Engineer: The target is UPF0102 protein EYO39_02265 from a Nitrospirales bacterium: MSSMTFGKESGQASATYLQKRGYRILHRNYRIARGEIDLIADHQGALLFIEVKARRSARFGSPAQAAHFRKQEKLIHVARHYLHRYRRGDRQYRFDVILLTQQSSGEAQIELIQNAFEL

The starting nanobody, numbered sequentially like the target, is: QVQLQESGGGLVQPGGSLRLSCSASGSTFSKYIMGWYRQALGKQRELVANISKRGKANYIDSVKGRFTISRDNAKNMVYLQMNSLKPEDTAVYFCNARKYDLGSPDDYEDYWGQGTQVTVSS

Analyst: All structures and binding outcomes here are computed, not measured.

Engineer: First comes Y100F in the binder's CDR3, where the tyrosine rests against target Lys53 and Val97. What happens?

Analyst: It ranks far better and becomes the template. Phe100 contacts target Val97, Leu99, Ile113, Ala116 and Phe117, and new backbone hydrogen bonds form elsewhere. Losing the hydroxyl probably lets the ring settle into this nonpolar patch.

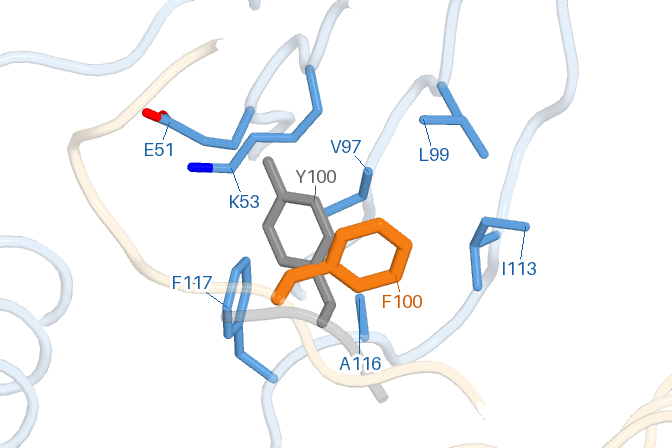
Y100F near target Val97, Ile113 and Phe117, with the old side chain gray, the new one orange and target residues blue. The close-ups each come from a single predicted structure, whose polar contacts are dashed; the text follows the consensus of the predictions, so the two can differ.

Engineer: What about D107E in CDR3? The aspartate hydrogen-bonds to target Ser62.

Analyst: The ranking is essentially unchanged, so the template stays. Glu107 only grazes target Lys53 and Gly61, suggesting the serine bond matters little.

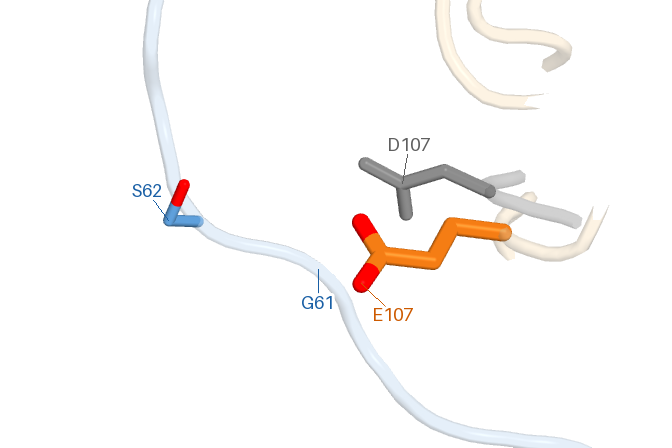
D107E beside target Gly61 and Ser62.

Engineer: Next is N58R/D106N/Y108F. Asn58 in CDR2 touches target Gln114. In CDR3, Asp106 pairs with target Arg56, while Tyr108 lies against target Arg55 and Leu99, hydrogen-bonding to the arginine.

Analyst: This variant ranks worse. Arg58 and Phe108 keep the packing, but the salt bridge and hydrogen bond disappear and the binder shifts. Those polar losses may contribute, though no mutation is isolated.

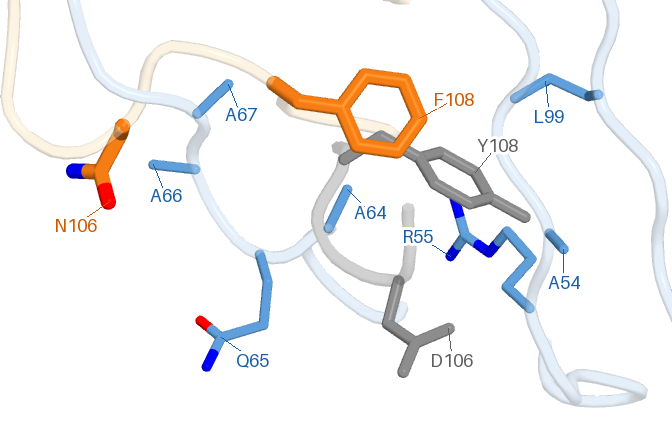
Y108F and D106N near target Arg55, Gln65 and Leu99.

Engineer: And F100Y/D101K/D106S? Phe100 occupies the nonpolar patch, Asp101 makes a backbone hydrogen bond with target Lys53, and Asp106 pairs with target Arg56.

Analyst: It is expected to reduce affinity sharply, and no reliable complex emerges. Restoring the hydroxyl probably hurts, as may making the loop more positive beside basic target residues.

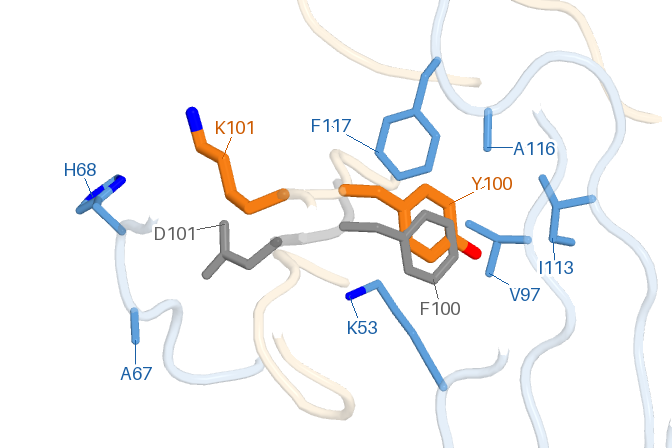
F100Y and D101K near target Lys53, His68 and Val97.

Engineer: How does K53Y/R54D/E109R fare? The binder's Lys53 and Arg54, in CDR2, make backbone hydrogen bonds with target Glu118, which Arg54 also lies against. Glu109 in CDR3 has no stable partner.

Analyst: Far worse in the ranking, with the binding position uncertain. Placing aspartate near target Glu118 could cause repulsion, but the other mutations may share the blame.

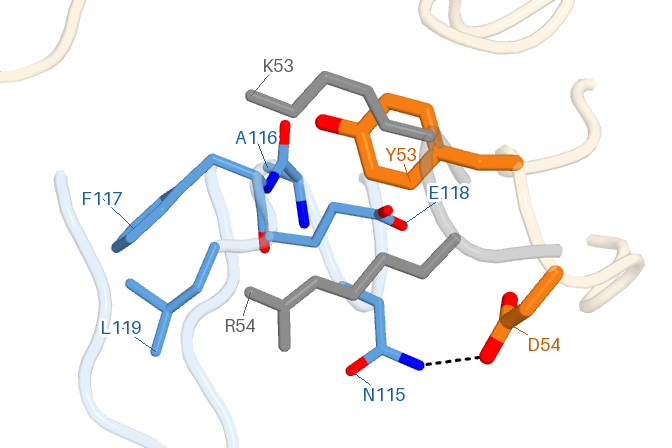
K53Y and R54D near target Glu118 and Leu119.

Engineer: Then R98S/L102P/G103L, all in CDR3. Arg98 salt-bridges target Glu111 and touches Leu99 and Ile113, close to positively charged Arg55. Leu102 contacts target Lys71, Gln72, Leu75 and Phe117, while Gly103 has no lasting contact.

Analyst: The set is computed to be strongly unfavorable, with no dependable pose. Adding proline and removing glycine both restrict the backbone, which might distort the loop.

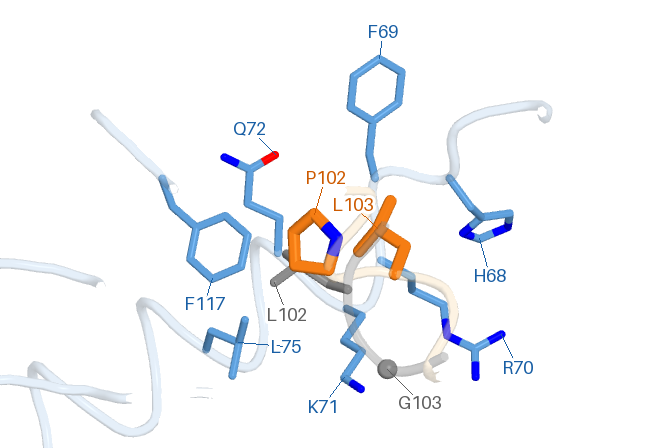
L102P and G103L near target Gln72, Leu75 and Phe117.

Engineer: What of D101Y/L102Q/D110Q? Asp101 has its backbone bond to target Lys53, Leu102 sits by target Leu75 and Phe117, and Asp110 salt-bridges target Arg55.

Analyst: This is expected to enhance affinity, and it becomes the template. Tyr101 keeps the backbone bond and reaches target Arg70. Gln102 still touches Leu75 and Phe117 while hydrogen-bonding to the target backbone at Lys74 and Leu75. Gln110 gives up the salt bridge. An amide able to both pack and hydrogen-bond plausibly helps, but the credit belongs to the group.

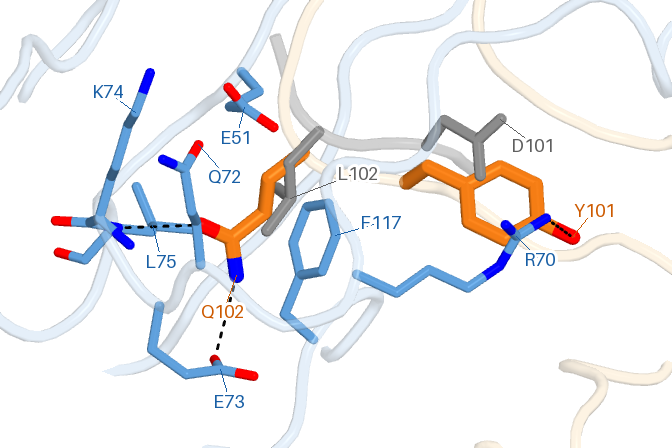
L102Q and D101Y near target Arg70, Lys74, Leu75 and Phe117.

Engineer: Now N58Y/Q102I/Q110I. Asn58 touches target Gln114, Gln102 makes those bonds to the target backbone, and Gln110 brushes target Leu99.

Analyst: That ranks worse. Tyr58 and Ile110 keep similar contacts. Ile102 still packs, but its side chain cannot hydrogen-bond, a likely cost that these combined mutations cannot confirm.

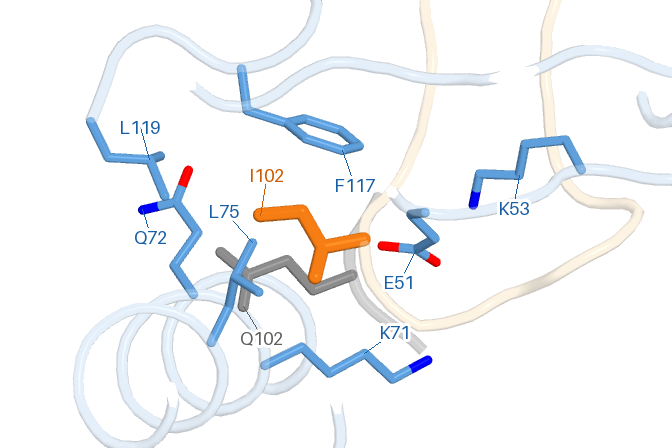
Q102I near target Gln72, Leu75 and Phe117.

Engineer: And F100T alone? The ring contacts target Lys53, Val97, Ile113, Ala116 and Phe117.

Analyst: Expected affinity drops steeply, and the complex cannot be placed with confidence. Threonine is probably too small and polar to fill the patch.

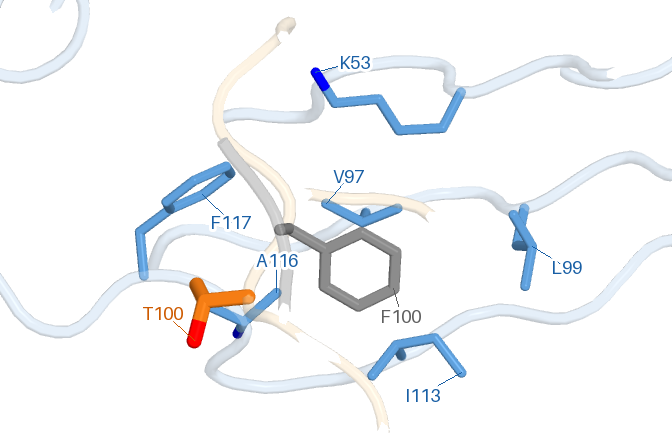
F100T, laid onto the template's pose, near target Val97, Ile113 and Phe117.

Engineer: What about F100S/D106T/D107T? Phe100 fills that patch, Asp106 touches target Phe60 and has a backbone bond with Arg55, and Asp107 rests on target Ala66.

Analyst: It ranks far worse, without a trustworthy pose. Given the threonine result at 100, losing the ring could suffice, leaving the other mutations hard to judge.

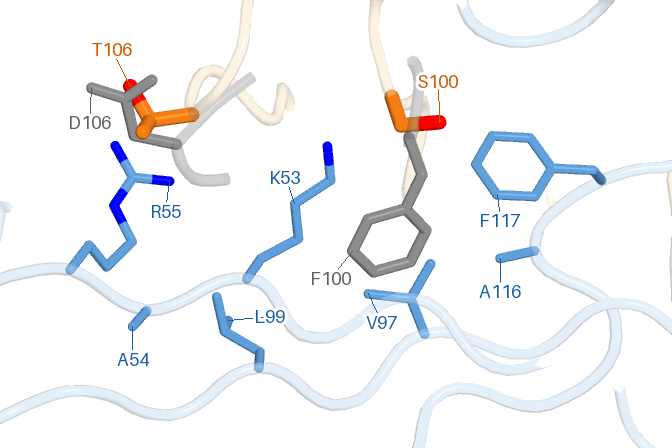
F100S and D106T near target Arg55, Val97 and Phe117.

Engineer: Next, R98K/D106Y/Y108Q. Arg98 pairs with target Glu111, and Asp106 meets target Arg55 and Phe60. Tyr108 lies against target Lys53, Arg55 and Leu99, with a backbone bond to Arg55.

Analyst: It ranks about level, and the template stands. Lys98 keeps its packing but lacks the salt bridge. Tyr106 covers target Ala54, Phe60 and Gly61, and both it and Gln108 hydrogen-bond to the target backbone. Gains may offset losses.

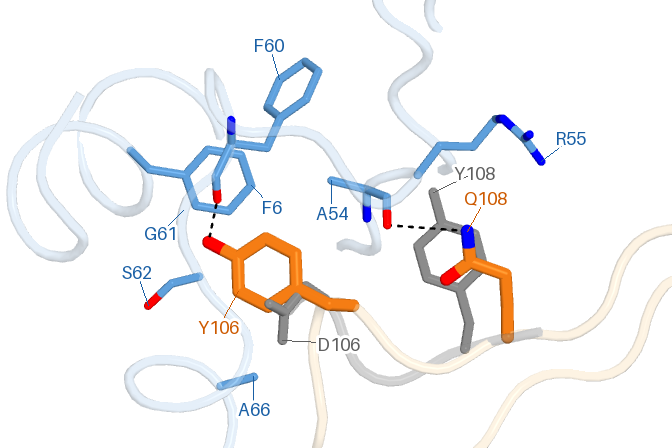
D106Y and Y108Q near target Ala54, Arg55 and Phe60.

Engineer: And Y108E by itself, replacing that tyrosine against target Lys53, Arg55 and Leu99?

Analyst: The mutation is computed to be highly unfavorable. Glu108 salt-bridges target Arg55, but the tyrosine's packing goes, along with the bonds from binder Gln102 and Pro105 to the target backbone. Glutamate may pull the loop into a poorer arrangement, so a new charge pair guarantees nothing.

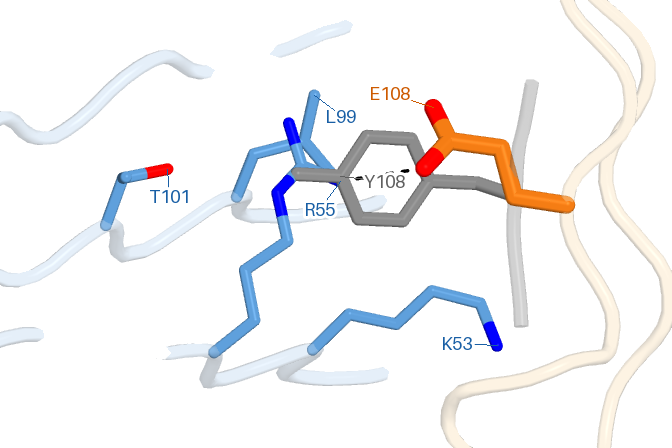
Y108E near target Lys53, Arg55 and Leu99.

Engineer: In CDR2, what does K56R do? The lysine leans on target Asn115.

Analyst: It is computed to be roughly neutral and is not kept. Arg56 only skims target Asn115 and Glu118, so either long, basic side chain seems tolerable.

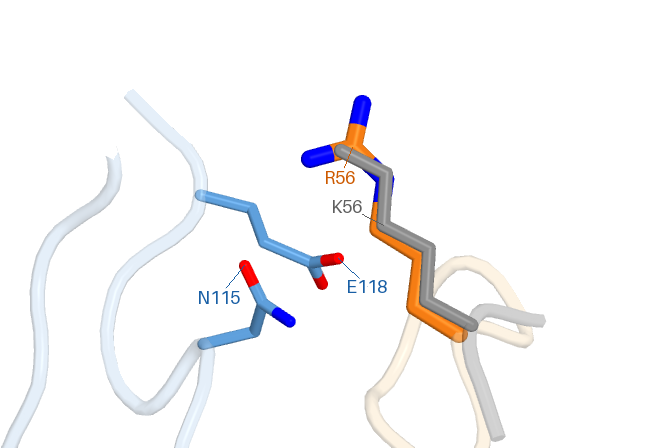
K56R beside target Asn115 and Glu118.

Engineer: Consider F100L/P105Y/Y108H. Phe100 sits in its patch, Pro105 shares a backbone bond with target Ala54, and Tyr108 contacts target Lys53, Arg55 and Leu99.

Analyst: A large reduction in affinity is expected. Leu100 retains only target Val97 and Ile113, and His108 hardly reaches Leu99. Tyr105 gains contacts along target Lys53 to Arg55, but the binder moves and Gln102 loses its bonds to target Lys74 and Leu75. Leucine may underfill the patch, though it is not tested alone.

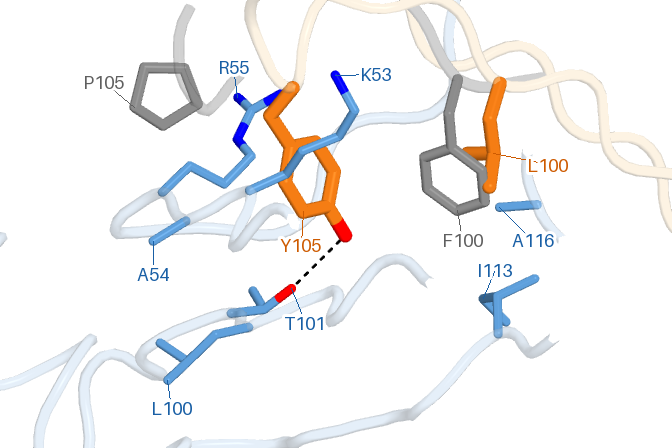
F100L and P105Y near target Lys53, Arg55 and Ile113.

Engineer: How about Y101W? The tyrosine touches target Arg70 and keeps a backbone bond with target Lys53.

Analyst: It ranks worse. Trp101 loses both and just brushes target Pro63 and Gln65, while binder Gln102 loses its bond to target Lys74. The larger ring probably fits this spot poorly.

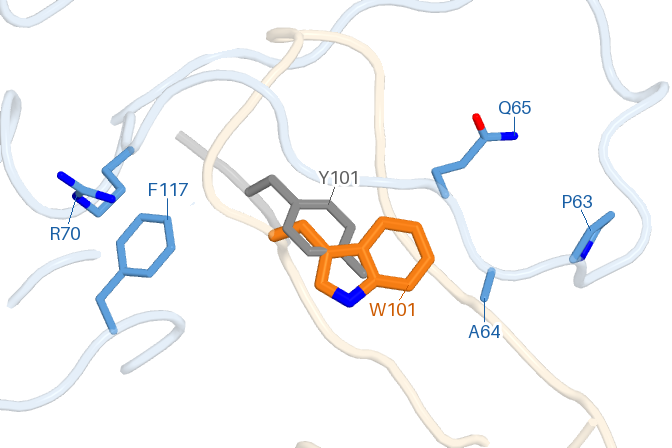
Y101W near target Pro63, Gln65 and Arg70.

Engineer: And N58H/D107Y/Y108D? Asn58 touches target Gln114, Asp107 touches target Ala66, and Tyr108 lies against target Lys53, Arg55 and Leu99.

Analyst: This variant ranks better and becomes the template. His58 adds a hydrogen bond to target Gln114, and Tyr107 joins Tyr101 against target Phe69. Asp108 salt-bridges target Lys53, touches Phe60 and shares a backbone bond with Gly61. Being shorter than glutamate, it may suit a different loop arrangement, but its companions could equally drive the gain.

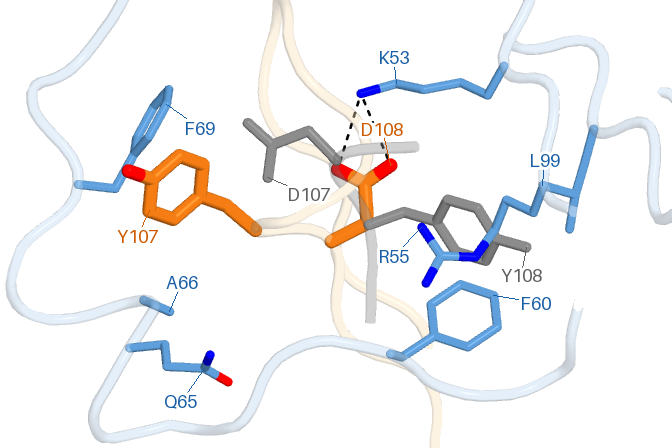
Y108D and D107Y near target Lys53, Phe60 and Phe69.

Engineer: Which design comes out best overall?

Analyst: That last one, carrying N58H/Y100F/D101Y/L102Q/D107Y/Y108D/D110Q. It ranks far better than the start, with a confidently predicted interface: QVQLQESGGGLVQPGGSLRLSCSASGSTFSKYIMGWYRQALGKQRELVANISKRGKAHYIDSVKGRFTISRDNAKNMVYLQMNSLKPEDTAVYFCNARKFYQGSPDYDEQYWGQGTQVTVSS

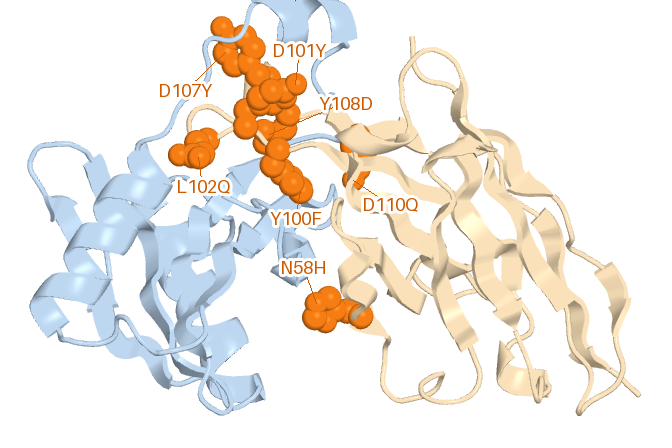
The final complex, with the target pale blue, the binder pale orange and the mutated side chains as orange spheres.

Engineer: So what does this target want from a binder?

Analyst: Most clearly, the predictions favor phenylalanine at binder position 100, against target Val97, Ile113 and Phe117. On evidence from combined mutations, they also favor glutamine at 102 to reach the target backbone, tyrosines at 101 and 107 beside target Phe69, aspartate at 108 by target Lys53, and histidine at 58 by target Gln114. The favored designs retain binder Tyr37 and Arg98 against target Glu111, and CDR2 residues 52 to 54 bonded to target Glu118.

The predictions disfavor tyrosine or small polar residues at 100, tryptophan at 101 and glutamate at 108. Less certainly, they argue against an acid at 54, proline or isoleucine at 102, and bulk at 103.